# Substitutions in a minibinder against a Tox-REase-2 domain-containing protein

The target was a Tox-REase-2 domain-containing protein from Streptomyces, possibly represented here by a single domain.

Target sequence: MYQMRVAGYPERQVPLPAAATGKSGKRLMVDGMRRVDGYAIEAKHVRDPGKCATYRSIDRVNKTLGTPPKLDKNGAVKFDPHRDGMYRGDASELARYRAALADPRNDEIRGFEIITNDKPAAPYWQSMMAMSEVNGNARYVP

Starting 68-residue minibinder: MSKAMKKFKKKILKVFKKVGVNDEEDLKDMLLYIDLNMYNESEEEVEELKKFAKKEYKKNIKALKKKQ

Predicted complex (target, then binder):
């Protein structure tokens, strides 16, 4: 429902280069396409922004990255759901977006817009996009 | 079971294998990981994944005790 409301276009699959995926024929699902400016739209709907949503914020990122990683009894780095699950996963997704923008088969896609119902997450996604060199922007839509 | 659910279950198993989920703190972190990364899925689907993770945790703890 949120995805249909904010993306405006039907979902579509766009190709990814083999160099980015290690296999030919892989595709990326985008939630919508805005033809007036050539932006692919990605909806990031959080189920309960008051209870679940505060973890994607600039303040939480800075806290997580500023804290030394926890170690297990063997001295190995323990899994951290923010660093290893969320931030690393988001960066990997954005790397796929960048690869799609670089593929000449997608020359009508000029950038991505990430739209979220989680207000603190919009600046988070904007910063992550900038660091991942993904052309576009992020914005909050309730 | 959807493609997204199968894909996420594989991610959960990868964390168990490569990083380890060896105590209750690790389990709490795994459950938070599920909450943080399931966009657009229903609460029922999220609970199914949490149930799956708890089941795999119990198997993992049992296996660790057998090695002692």
């Amino acid at each position: 429902m949120y995805q249909m409301r904010v993306a405006g276009y039907p979902e579509r699959q766009v190709p990814l280069p083999a160099a980015a995926t290690g296999k030919s024929g892989k595709r990326l699902m985008v939630d919508g396409m805005r033809r007036v400016d050539g932006y692919a739209i990605e909806a990031k709907h959080v189920r309960d922004p008051g209870k679940c949503a505060t973890y994607r914020s600039i303040d939480r990122v800075n806290k997580t990255l500023g804290t030394p990683p926890k170690l297990d009894k063997n001295g190995a780095v323990k899994f951290d759901p923010h660093r290893d699950g969320m931030y690393r996963g988001d960066a990997s997704e954005l790397a796929r977006y960048r690869a799609a923008l670089a593929d000449p088969r997608n020359d009508e896609i000029r950038g991505f817009e990430i739209i979220t119902n989680d207000k603190p997450a919009a600046p988070y996604w904007q910063s992550m996009m900038a660091m991942s060199e993904v052309n576009g922007n992020a914005r909050y839509v309730p | 079971m959807s493609k997204a659910m199968k894909k996420f279950k594989k991610k959960i198993l990868k964390v168990f294998k490569k990083v380890g989920v060896n105590d209750e703190e690790d389990l709490k972190d795994m459950l938070l990981y599920i909450d943080l990364n399931m966009y657009n899925e229903s609460e029922e689907e999220v609970e199914e994944l949490k149930k799956f993770a708890k089941k795999e945790y119990k198997k993992n703890i049992k296996a660790l005790k057998k090695k002692q």

All structures were computed, and each candidate was judged by a predicted interface score, not by a measured affinity.

## D35A

The binder substitution D35A was inferior by the score to the starting design, which remained the incumbent. D35, in helix 2, had formed a salt bridge with target R47. With alanine there, the binder could not be placed reliably on the target. Alanine has no carboxylate to pair with arginine, so the salt bridge probably helped to position the helix.

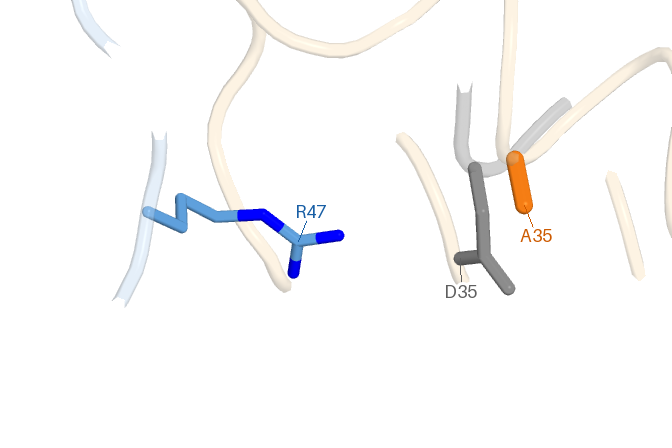
Binder D35A beside target R47, with the old side chain in gray, the new one in orange and the target residue in blue. The close-ups each come from a single predicted structure, whose polar contacts are dashed; only those that persist from model to model count as bonds in the text.

## E25Q and M38D

Combining E25Q in helix 2 with the loop substitution M38D left the score essentially unchanged, and neither was kept. E25 had formed a salt bridge with target K70, whereas neutral Q25 made no consistent contact. At position 38, a backbone hydrogen bond to target R47 gave way to a salt bridge with the same arginine. The new charge pair may have offset the lost one.

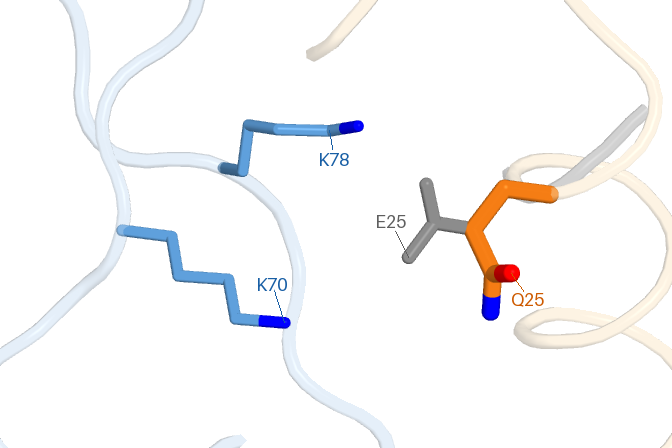
Binder E25Q with target K70 and K78.

## L36Y and N37H

The candidate carrying L36Y and N37H, both in helix 2, scored as inferior and was discarded. L36 had rested against target Y55, P81, H82 and M86, with a backbone hydrogen bond to R56, while N37 had only grazed target R56, G85 and M86. No dependable binding mode emerged for the candidate. The larger rings may have crowded this surface, but their effects could not be separated.

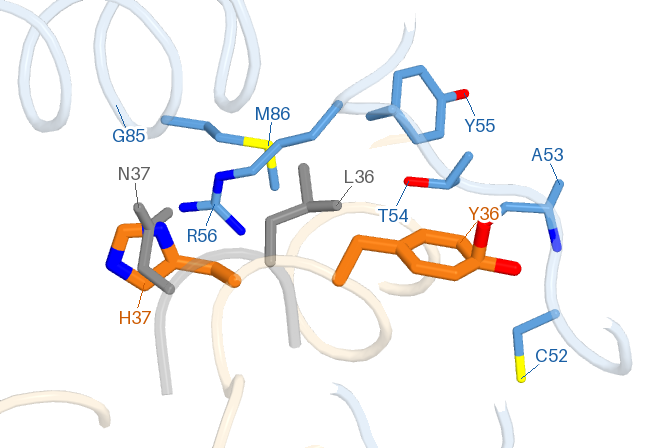
Binder L36Y and N37H with target residues including Y55, R56, G85 and M86.

## L32K and Y39F

L32K in helix 2, together with Y39F in the loop, was comparable to the incumbent by the score and was not adopted. L32 had touched target P81, whereas K32 lay against target Y55. F39 lost the tyrosine's hydrogen bond to target R56, retained packing with K44 and R56, and added H45. Elsewhere, binder E25, D29 and Y33 lost their respective contacts with target K70, P81 and F79. A gain at the loop could have been cancelled by losses along the helix.

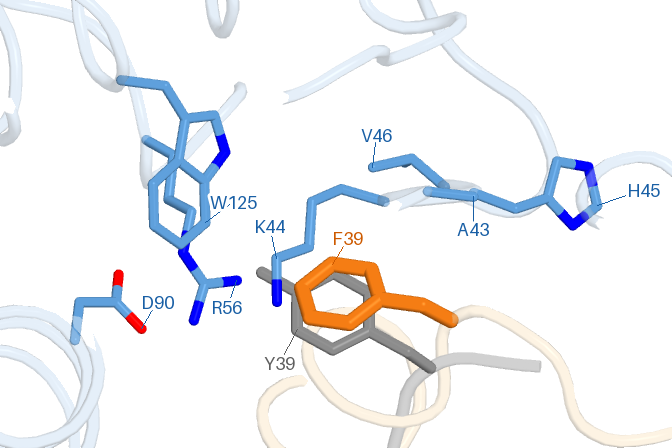
Binder Y39F with target residues including K44, H45 and R56.

## Y33D and E41H

Pairing Y33D in helix 2 with E41H in the loop gave an inferior score, so the starting design stayed in place. Y33 had covered target F79, P81 and G85, while E41 had made only marginal contact with target R47. The candidate's position on the target was uncertain. Exchanging an aromatic ring for a short, charged group on a nonpolar patch was a plausible cause, although E41H may have contributed.

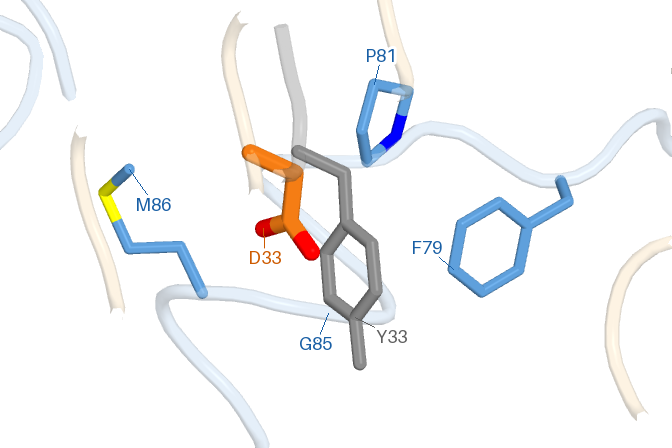
Binder Y33D with target F79, P81, G85 and M86.

## Y39F

On its own, Y39F was far superior by the score and became the incumbent. Tyrosine had packed against target K44 and R56 and hydrogen-bonded to R56. Phenylalanine gave up that bond but extended the packing to target H45 and V46, while binder L36 lost contact with target Y55.

The site appeared to suit a ring without a hydroxyl, perhaps because burying that polar group cost more than its hydrogen bond returned. Since Y39F had brought no improvement alongside L32K, the comparison also implied that lysine at position 32 was detrimental.

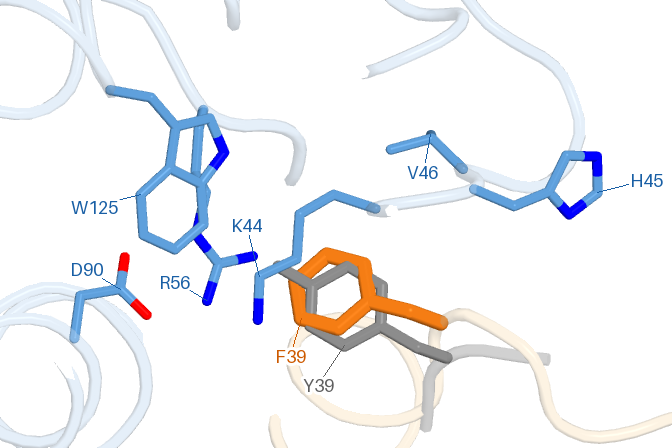
Binder Y39F with target K44, H45, V46, R56, D90 and W125.

## Y33Q

By the score, Y33Q was far inferior to the new incumbent and was rejected. In helix 2, Y33 had lain against target F79 and G85, and the glutamine candidate yielded no trustworthy model of the complex. This single substitution supported what Y33D had suggested: the patch probably needed a broad aromatic face, which smaller polar side chains could not supply.

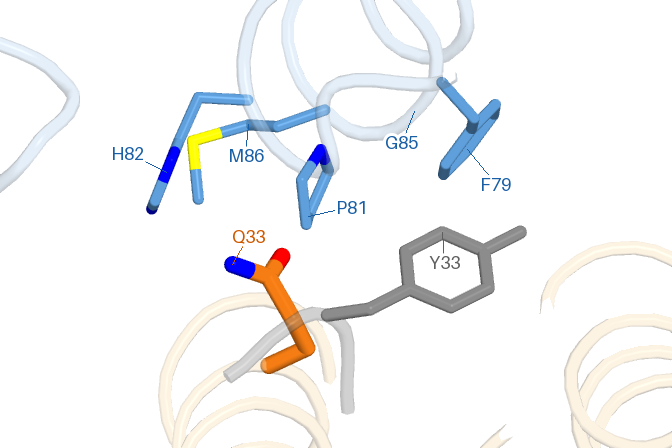
Binder Y33Q with target F79, P81, H82, G85 and M86.

## V19Y and E43D

V19Y in helix 1 and E43D in helix 3 together produced a far superior score, and both were carried forward. V19 had reached only target F79, whereas the larger tyrosine also met K78. E43 had scarcely contacted target R47, but D43 formed a salt bridge with it, perhaps because the shorter side chain placed its carboxylate better.

Binder L32 and L36 also gained packing with target Y55, and binder K7 came near target R96, a potentially repulsive pairing. Either substitution, or both, could have driven the improvement.

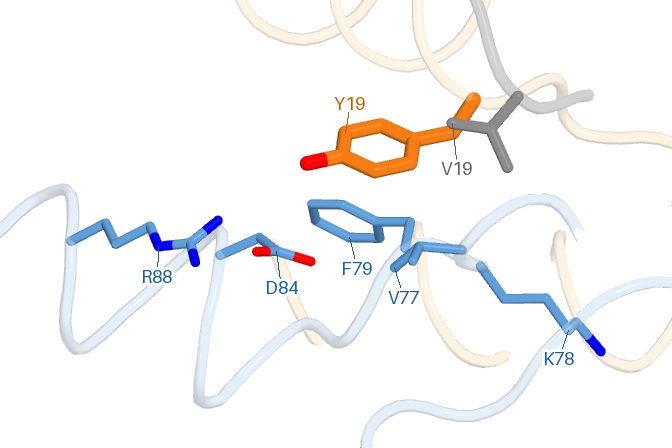
Binder V19Y with target V77, K78, F79, D84 and R88.

## F39L

The loop substitution F39L proved inferior by the score and was not retained. F39 had contacted target K44, H45, V46 and R56. Leucine kept V46 but otherwise shifted to target C52 and Y55, with backbone hydrogen bonding to R47.

Binder N40 gained contact with target H45, but binder L36 lost its backbone hydrogen bond to target R56, and binder K18 approached the like-charged target R88. The rearrangement suggested that a branched aliphatic group could not stand in for the flat ring.

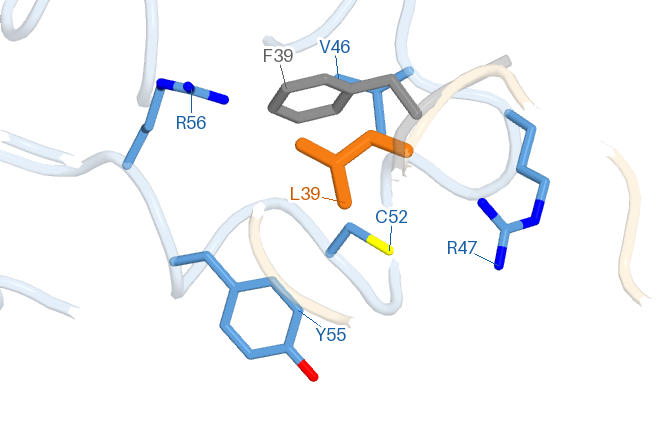
Binder F39L with target V46, R47, C52, Y55 and R56, with the old binder overlaid on the new pose.

## F39N

F39N was also inferior by the score, leaving phenylalanine in the incumbent. Asparagine still packed against target H45 and V46 and made hydrogen bonds involving backbone atoms with H45 and R47, but it lost the ring's contacts with K44 and R56. Binder N40 also lost a hydrogen bond to target Q3. The added polar interactions apparently did not compensate for the loss of aromatic packing.

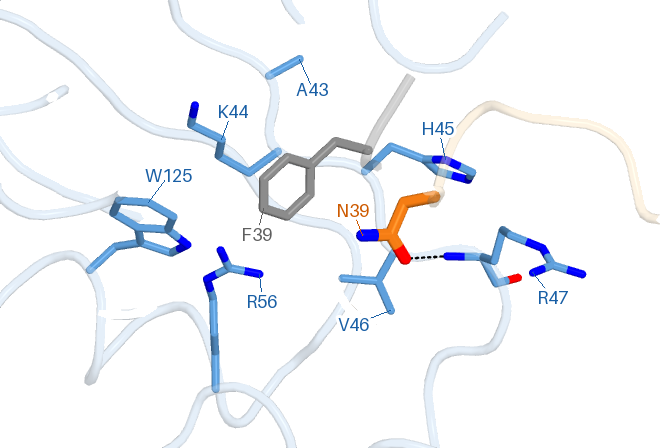
Binder F39N with target residues including K44, H45, V46, R47 and R56.

## V15M and Y19N

A far inferior score followed the helix 1 substitutions V15M and Y19N, and both were dropped. M15 touched target F79, as valine had, but N19 had no persistent partner where tyrosine had engaged target K78 and F79. Binder E25 lost its salt bridge to target K78, and binder L36 lost contact with target P81 and H82. Removal of the ring at position 19 was a reasonable explanation, though the longer methionine could also have disturbed the fit.

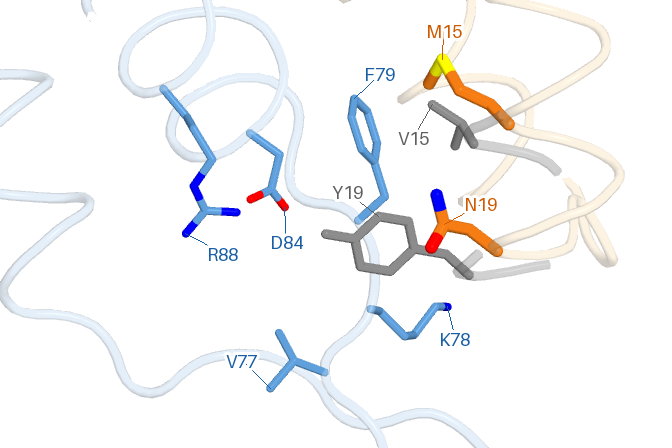
Binder Y19N and V15M with target V77, K78, F79, D84 and R88.

## V15L and L36F

With V15L in helix 1 and L36F in helix 2, the candidate was far inferior by the score and was set aside. L15 preserved the contact with target F79. F36 retained target Y55, H82 and M86 and the backbone hydrogen bond to R56, but exchanged P81 for C52. Binder L32 lost target Y55, and binder F39 lost target H45. Extra bulk may have displaced neighboring residues, but these modest changes did not fully explain so large a decline.

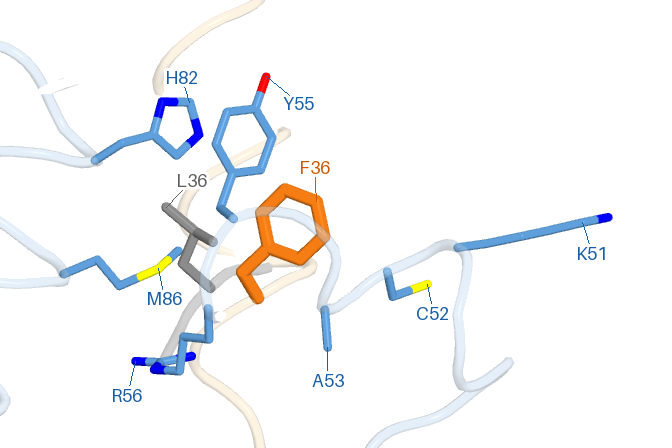
Binder L36F with target residues including C52, Y55, R56, H82 and M86.

## Y19E and F39A

Introducing Y19E in helix 1 and F39A in the loop made the score far inferior, and the incumbent stood. Y19 had packed against target K78 and F79, and F39 against target K44, H45, V46 and R56. Without these rings, no reliable arrangement of the complex was found. The result was consistent with earlier losses at both positions, without showing which mattered more.

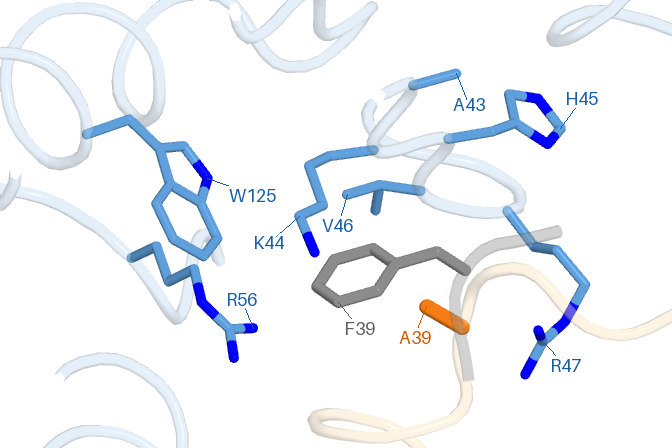
Binder F39A, overlaid on the earlier design's pose, with target residues including K44, H45, V46 and R56.

## N37M and E41S

The combination of N37M in helix 2 and E41S in the loop was superior by the score and became the incumbent. N37 had only brushed target R56, G85 and M86, whereas methionine settled against G85 and M86. S41, like the glutamate before it, hardly engaged target R47.

The loop contacts also changed. Binder F39 gained target W125 and lost H45, while binder N40 gave up target Q3 for packing with A43 and a backbone-to-backbone hydrogen bond with H45. Binder L36 lost target M86. Flexible, nonpolar methionine plausibly suited its patch, but serine may also have helped by letting the loop adjust.

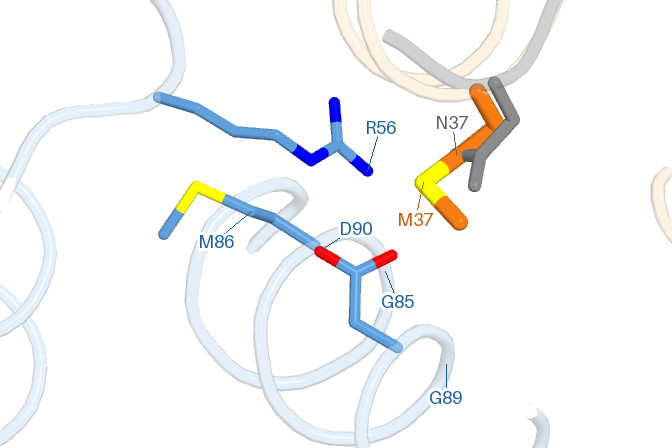
Binder N37M with target R56, G85, M86, G89 and D90.

## N40Y and V46D

The candidate with binder substitutions N40Y in the loop and V46D in helix 3 scored as far inferior and was rejected. N40 had hydrogen-bonded to the backbone of target A43 and H45, and binder V46 had packed against target R47. The altered binder could not be positioned with confidence. Tyrosine may have been too bulky to fit beside the target backbone, and aspartate may have sacrificed useful nonpolar packing despite its complementary charge.

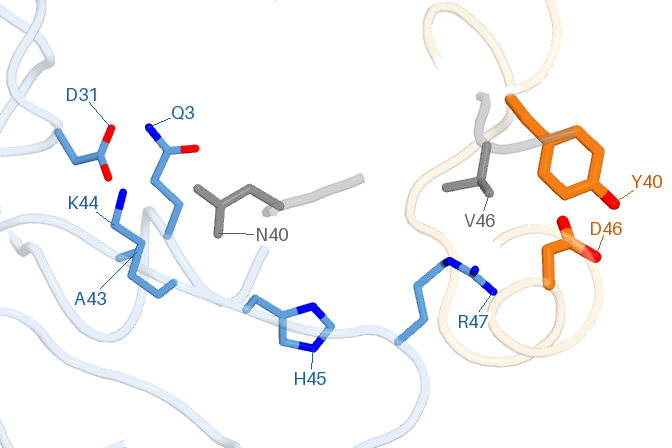
Binder N40Y and V46D, overlaid on the earlier design's pose, with target residues including A43, H45 and R47.

## L36Y and D43H

L36Y in helix 2 combined with D43H in helix 3 was inferior by the score, and neither was kept. Y36 preserved leucine's contacts with target R56, P81 and H82, added T54 and M86, and hydrogen-bonded to H82. H43 merely packed against target R47, where aspartate had formed a salt bridge. Binder M38 and S41 gained hydrogen bonds to R47, while binder M37 lost target G85. The lost charge pair, the bulk at position 36, or both may have outweighed the added contacts.

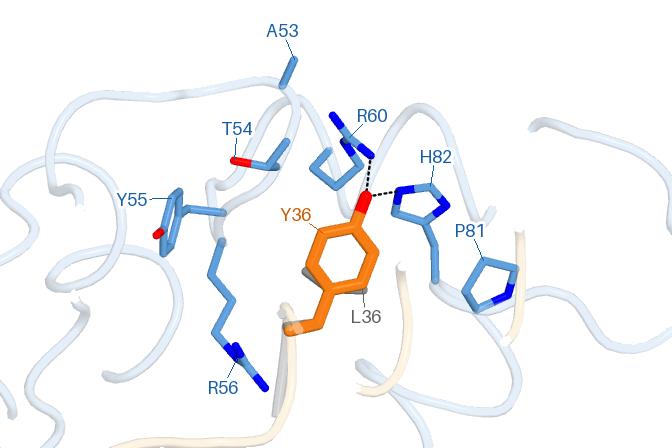
Binder L36Y with target residues including T54, R56, P81 and H82.

## Y39F, V19Y, E43D, N37M and E41S together

The best design carried these five substitutions. It was far superior to the starting design by the score, and its interface was predicted with confidence.

Final sequence: MSKAMKKFKKKILKVFKKYGVNDEEDLKDMLLYIDLMMFNSSDEEVEELKKFAKKEYKKNIKALKKKQ

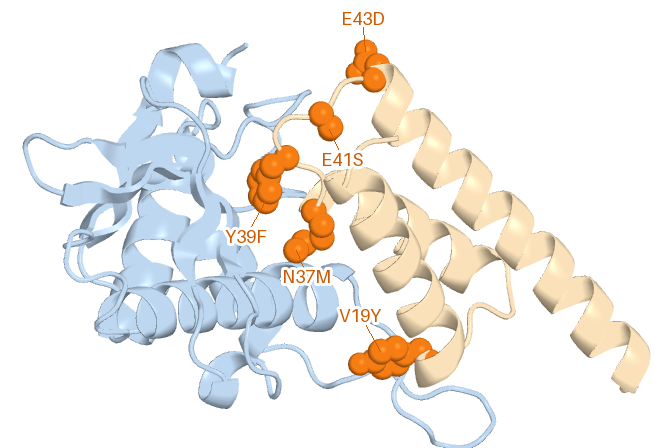
The whole final complex, with the target in pale blue, the binder in pale orange and side chains that differ from the start as orange spheres.

The predictions favored aromatic and nonpolar packing along the target's K78 to M86 stretch. Binder V15, Y19 and Y33 gathered around target F79, with Y19 also hydrogen-bonding to target D84, while binder L32, L36 and M37 covered target P81, H82, G85 and M86. In the binder loop, phenylalanine was preferred at position 39, against target K44, V46, R56 and W125, beside a small polar N40 that bonded to the target backbone. Acidic side chains complemented this packing: binder D35 and D43 paired with target R47, which binder V46 also touched, and binder E25 and D26 paired with target K78, with E25 also reaching K70.

The clearest changes to avoid were removing the charge of D35, replacing Y33 with a smaller polar residue, placing lysine at position 32, and exchanging F39 for tyrosine, leucine or asparagine. Larger residues at binder positions 15, 36 and 40, loss of the ring at 19, histidine at 43 and aspartate at 46 were also disfavored, but only in paired substitutions, so their individual predicted costs remained uncertain.